Engineer: A helix near the end of our target, an endonuclease, presents a phenylalanine to a nanobody.

The target sequence is: MTEDNKTTTWWVYFLRCNDNSLYAGVTTDIQRRIAEHNNSKLGAKYTRARRPVSLAYLEAADNKSSACKKEYQIRHLTKAKKEQLVSIFNHK

The starting nanobody is: QLQLVESGGGLVQAGGSMRLSCAASGTISNLIMGWHRQAPGKQRELVAKIESGGTYYDDSVKGRFTISRDNTKNTVYLQMNSLKVEDTAVYYCAALEYSGNVNIYWGQGTQVTVSS

Modelled complex:
Amino acid sequence: MTEDNKTTTWWVYFLRCNDNSLYAGVTTDIQRRIAEHNNSKLGAKYTRARRPVSLAYLEAADNKSSACKKEYQIRHLTKAKKEQLVSIFNHK
Amino acid sequence: QLQLVESGGGLVQAGGSMRLSCAASGTISNLIMGWHRQAPGKQRELVAKIESGGTYYDDSVKGRFTISRDNTKNTVYLQMNSLKVEDTAVYYCAALEYSGNVNIYWGQGTQVTVSS
Repeated sequence: MTEDNKTTTWWVYFLRCNDNSLYAGVTTDIQRRIAEHNNSKLGAKYTRARRPVSLAYLEAADNKSSACKKEYQIRHLTKAKKEQLVSIFNHK
Repeated sequence: QLQLVESGGGLVQAGGSMRLSCAASGTISNLIMGWHRQAPGKQRELVAKIESGGTYYDDSVKGRFTISRDNTKNTVYLQMNSLKVEDTAVYYCAALEYSGNVNIYWGQGTQVTVSS
């Protein structure tokens, strides 16, 4: 627990849902979180209802507070603006 | 409003090197910065991105291109080595800003032409 802060990266992400909507979230382990969204009851209610989901956008943040602020901002974008973010700044 | 101006493009022979610069009118230290390119007949594509968590490159340029920034000069660079004819494109600088709203800014582009 004490060593995780030095190596822990906070991620801000969009998932593409099966209805083409985008779901915003934060996590320290993107692969595990995507698996939870697709395969377990630990996934969000929104994504569990719209499986399968896939990673559409990923951005690192300095810490949890910064990640949560960014997630709030991208979650509240219009669909058009979310799609711009995905098309312009998504890396492979 | 943030303004971005690219420079450093031109004509270069295959195998050569070139460095692009993107001068910003304001602070870039808290922004995500990217270089994009648009080749004739193709859609604009992300080539490289720099953010607080690190750098990211398209597979077609990995190992040949390096993105960097100087926050004190508000400038982002793209060092392009081992250039190929298929790297010919207009190169654009872009910025993602989180300030009240999420804003995306573009430069006007600089032409890079790689001749064989």

Analyst: That is target F89, surrounded by binder side chains including I32, L46, A94, L96 and I104. Numbering runs sequentially along each chain, without an antibody scheme. All structures and binding effects here are computed predictions, not experimental measurements. Each variant is compared with the reference, the best design so far.

Engineer: What does S52F in CDR2 do?

Analyst: Computed binding is essentially unchanged. The ring rests against target D62, where serine makes a hydrogen bond, apparently an even trade. S52 stays.

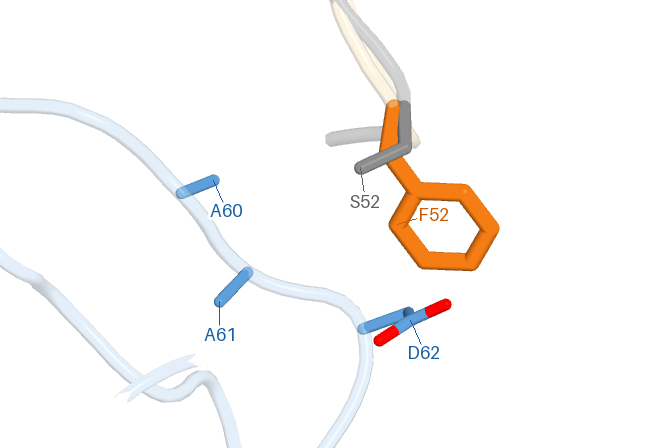
S52F beside target A60, A61 and D62, with the old side chain gray, the new one orange and target residues blue. Each close-up shows one of several predicted models, with close polar atoms joined by dashes; a bond that most other predictions lack is treated as absent in the text.

Engineer: And D58L in CDR2 with L96A in CDR3?

Analyst: A large predicted loss. In the reference, D58 forms a salt bridge with target K92, and L96 lies against target L85 and F89. The variant cannot be placed reliably, and either change could be responsible.

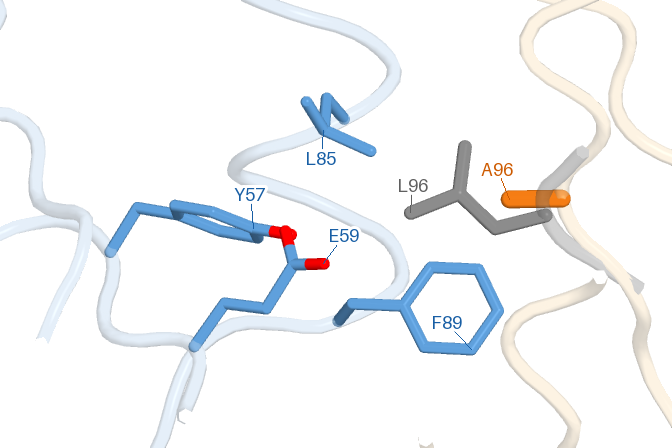
L96A near target L85 and F89.

Engineer: What about I32L in CDR1?

Analyst: It is predicted to boost binding and becomes the reference. Both isomers touch target E59 and F89, so the contacts alone don't explain the gain.

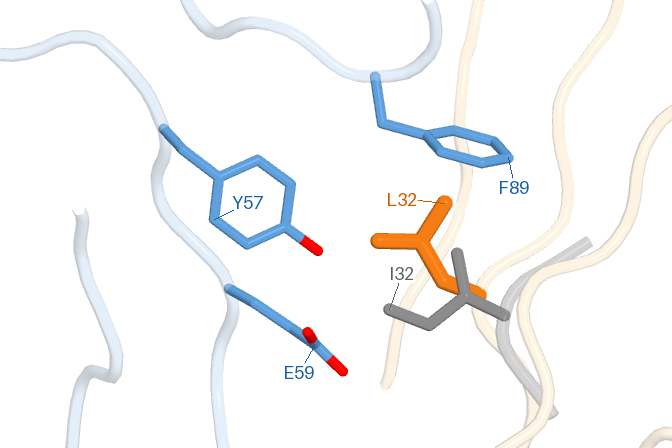
I32L with target Y57, E59 and F89.

Engineer: Suppose G34D in CDR1 comes with E51L in CDR2?

Analyst: Computed binding goes down sharply, leaving no trustworthy pose. G34 has no stable target contact, while E51 touches target E59 and hydrogen-bonds to the A60 backbone. Leucine's side chain cannot make that bond, and aspartate adds bulk and charge, but their effects aren't separable.

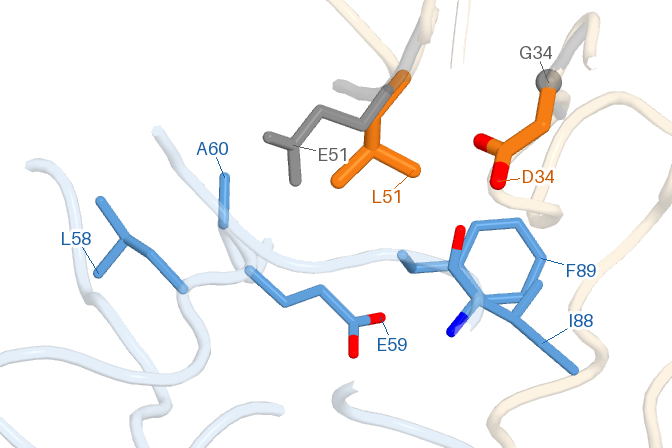
G34D and E51L overlaid on the earlier pose, near target E59, A60 and F89.

Engineer: How does L32Y fare with Y98K in CDR3?

Analyst: It is far inferior by the score. L32 sits against target E59 and F89; Y98 hydrogen-bonds to target E59 and lies along K70, Q73 and I74. Crowding at 32 or losing the ring at 98 might matter, though the modelled arrangement is too uncertain to tell.

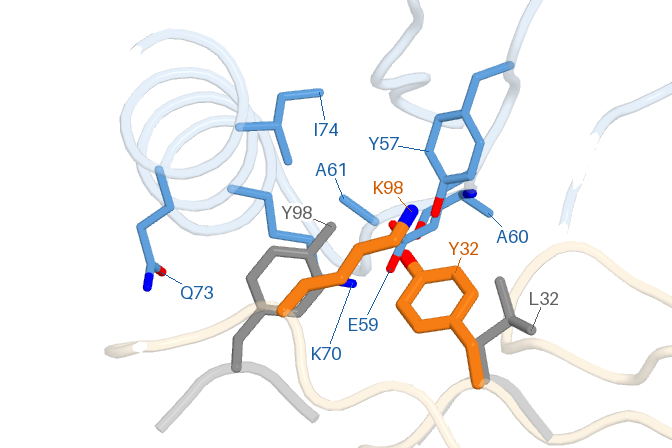
L32Y and Y98K superimposed on the earlier pose, with target E59, K70, Q73 and I74.

Engineer: What happens with G54V in CDR2?

Analyst: A predicted gain, which carries forward. Glycine makes no lasting contact, whereas valine reaches target W11 and A60, probably burying nonpolar surface. Binder E51 also shifts, giving up its bond to target A60 for a salt bridge with K70, close to the negatively charged E59.

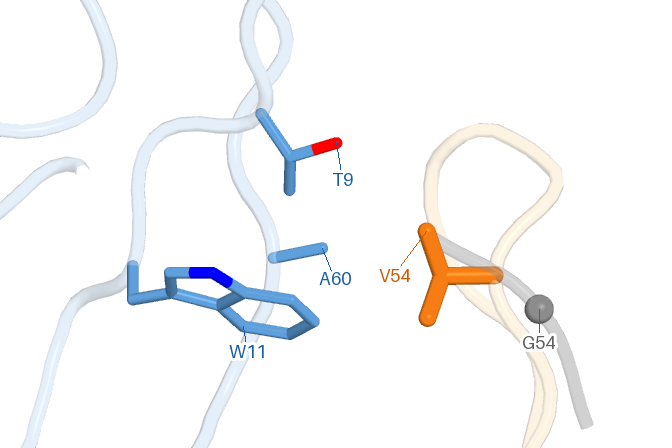
G54V beside target T9, W11 and A60.

Engineer: And S52H?

Analyst: That is predicted to diminish binding. Histidine keeps the hydrogen bond to target D62 and adds packing there, so the contacts offer no clear reason.

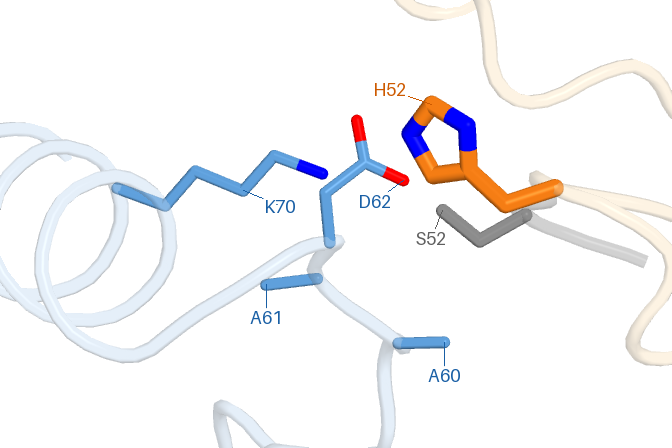
S52H near target A60, A61 and D62.

Engineer: What does Y98H do?

Analyst: Computed binding goes down. Histidine hydrogen-bonds to target E59 and Q73 but loses tyrosine's packing against Q73 and I74. The smaller ring seems to cover this helix less well.

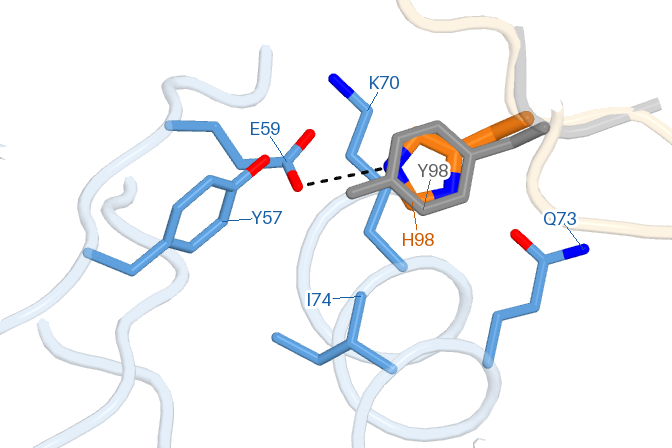
Y98H with target E59, K70, Q73 and I74.

Engineer: How about A94F, at the base of CDR3?

Analyst: A large predicted loss, with no dependable placement. Alanine already touches target F89, so there may be no room for another ring.

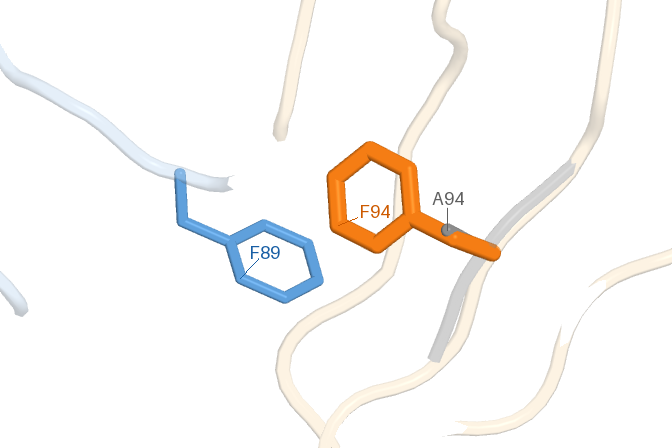
A94F laid onto the earlier pose beside target F89.

Engineer: And V54I?

Analyst: The two are about level by the score, and V54 stays. Isoleucine meets the same target residues, W11 and A60, and its extra carbon appears to add little.

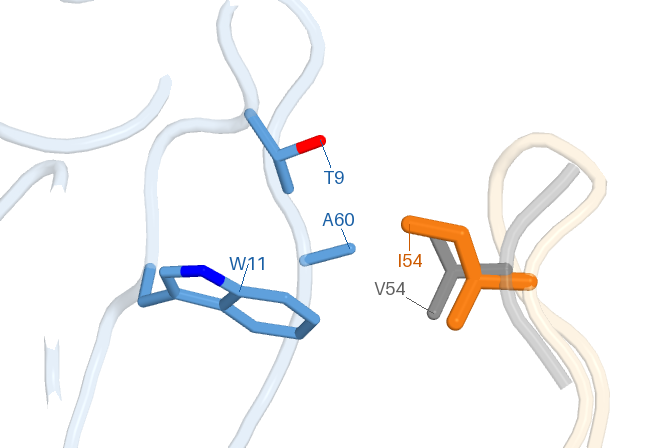
V54I near target T9, W11 and A60.

Engineer: What comes of Y98N?

Analyst: It is predicted to diminish binding greatly. Asparagine hydrogen-bonds to target E59 and the K70 backbone, but no longer covers Q73 and I74, and packing by binder L32, H36 and V54 also thins. Hydrogen bonds apparently cannot replace the ring's broad surface.

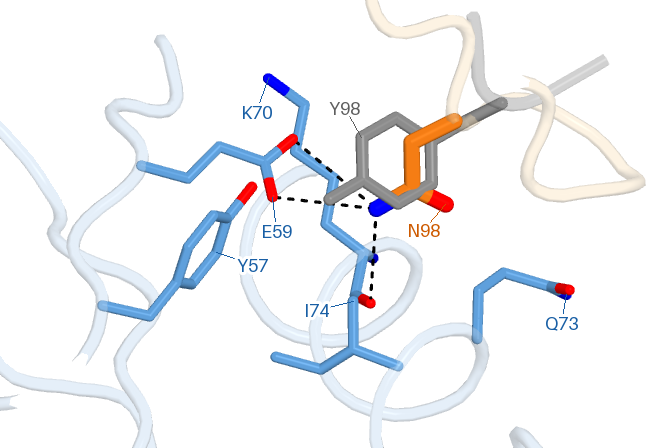
Y98N beside target E59, K70, Q73 and I74.

Engineer: What about E51S with N101G in CDR3?

Analyst: Computed binding goes up, and both changes join the reference. Serine gives up the salt bridge to target K70, but removes a negative charge beside target E59 and hydrogen-bonds to the A60 backbone. Binder N30, L32 and S52 gain contacts with target K70, Y57 and A60, respectively. Position 101 only grazes target Q73 either way. Relief of repulsion is plausible, though neither change is tested alone.

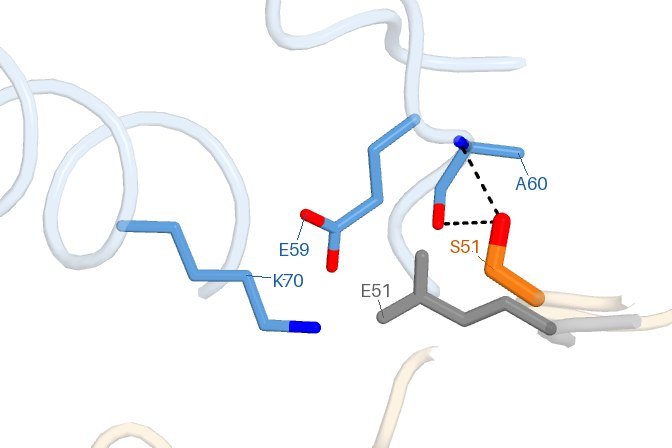
E51S with target E59, A60 and K70.

Engineer: How does V102F in CDR3 compare?

Analyst: It is inferior by the score. Phenylalanine still touches target L77 and L85, but loses valine's contact with Q73 and its backbone hydrogen bond to target K81. The bulk may displace the loop.

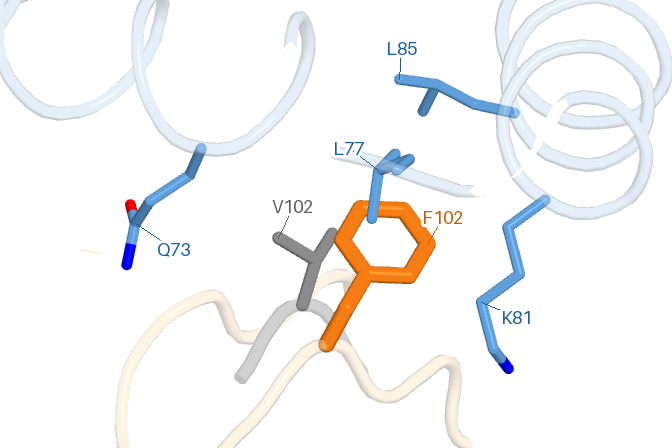
V102F among target Q73, L77, K81 and L85.

Engineer: And N30D in CDR1?

Analyst: Predicted binding holds steady, so N30 remains. Both residues bond to target K70 through their own backbone, which may explain the indifference.

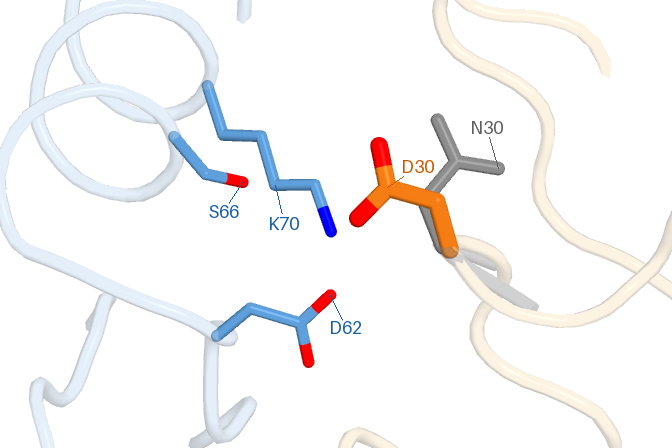
N30D near target D62, S66 and K70.

Engineer: Suppose S51N comes with Y98D?

Analyst: Computed binding goes down steeply. Asparagine preserves the bond to the target's A60 backbone, but aspartate merely brushes target K70 and Q73, losing tyrosine's contacts with E59 and I74. An acid near target E59 looks unfavorable, although the pairing leaves the cause open.

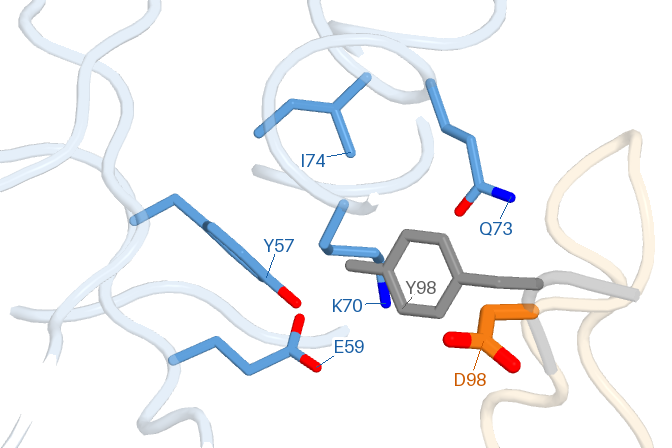
Y98D with target E59, K70, Q73 and I74.

Engineer: What do L96P and Y98F do together?

Analyst: They bring a predicted loss. Proline retains leucine's contacts with target L85 and F89. Phenylalanine keeps target Q73 and I74 and reaches L85, but leaves E59 and K70. The missing hydroxyl or proline's constrained backbone could each contribute.

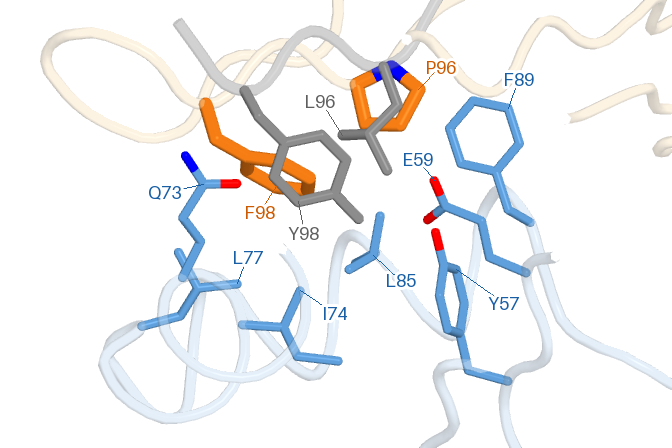
L96P and Y98F near target E59, Q73, I74, L85 and F89.

Engineer: And S51F with V54Y?

Analyst: That variant is far inferior by the score. F51 trades the hydrogen bond to the target's A60 backbone for packing against E59 and A60. Y54 keeps target W11 and A60 and adds a hydrogen bond to T9. Binder N30, L32 and S52 all lose contacts, suggesting that the rings together unsettle their neighbors.

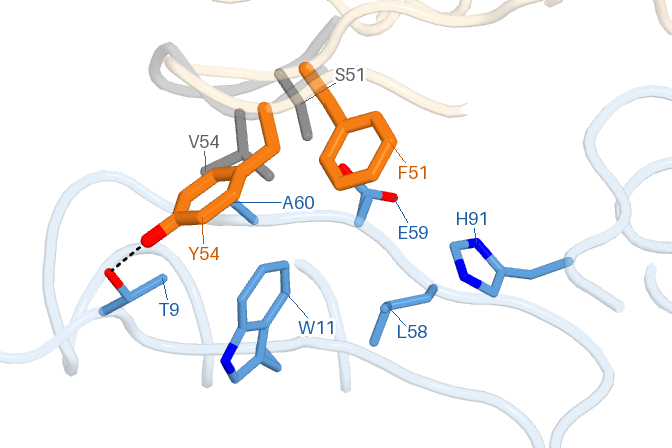
S51F and V54Y beside target T9, W11, E59 and A60.

Engineer: How about S52Y with Y98R?

Analyst: The pair is predicted to diminish binding substantially. Y52 keeps serine's packing but loses its hydrogen bond to target D62. R98 forms a salt bridge with target E59 and hydrogen bonds with K70 and Q73, yet leaves I74. The new polar contacts seemingly fail to compensate, though neither change can be singled out.

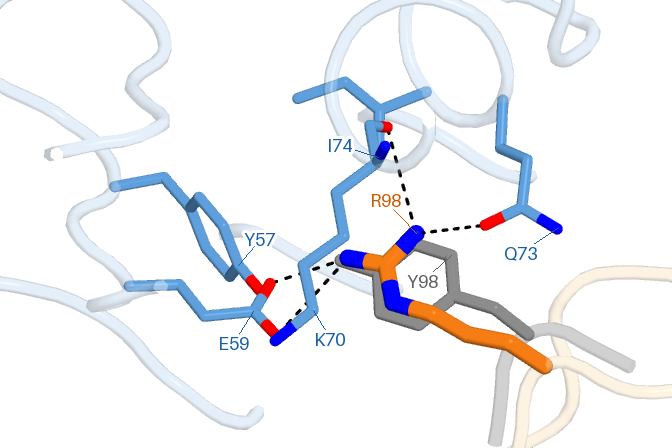
Y98R near target E59, K70, Q73 and I74.

Engineer: Which design comes out best overall?

Analyst: The one carrying I32L, E51S, G54V and N101G, a large predicted gain over the start.

Its sequence is: QLQLVESGGGLVQAGGSMRLSCAASGTISNLLMGWHRQAPGKQRELVAKISSGVTYYDDSVKGRFTISRDNTKNTVYLQMNSLKVEDTAVYYCAALEYSGGVNIYWGQGTQVTVSS

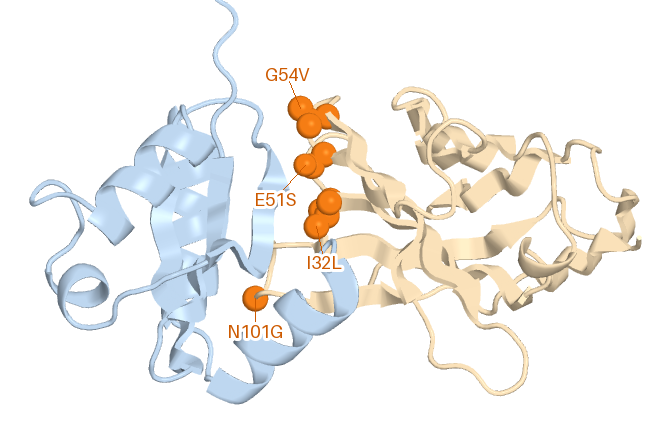
The whole final complex, with the target pale blue, the binder pale orange and side chains that differ from the start as orange spheres.

Engineer: So what does this target want from a binder?

Analyst: The predictions favor a snug, largely nonpolar surface around target L85, I88 and F89. Binder L32, a small A94 and L96 supply it, alongside H36, L46, I104 and W106, which are never varied. They favor tyrosine at 98, whose ring covers target K70, Q73 and I74 while its hydroxyl bonds to E59, and valine at 102, with its backbone bonded to target K81.

In CDR2, they favor valine or isoleucine at 54 against target W11, and probably a small, neutral hydrogen-bonding residue at 51 for the target's A60 backbone. Serine at 52 suits target D62, though phenylalanine does about as well in the starting design. They argue against bulky rings at 94 or 102, or at 51 and 54 together, against trading Y98 for a smaller polar residue, and, more tentatively, against charge at 98 or an acid beside target E59.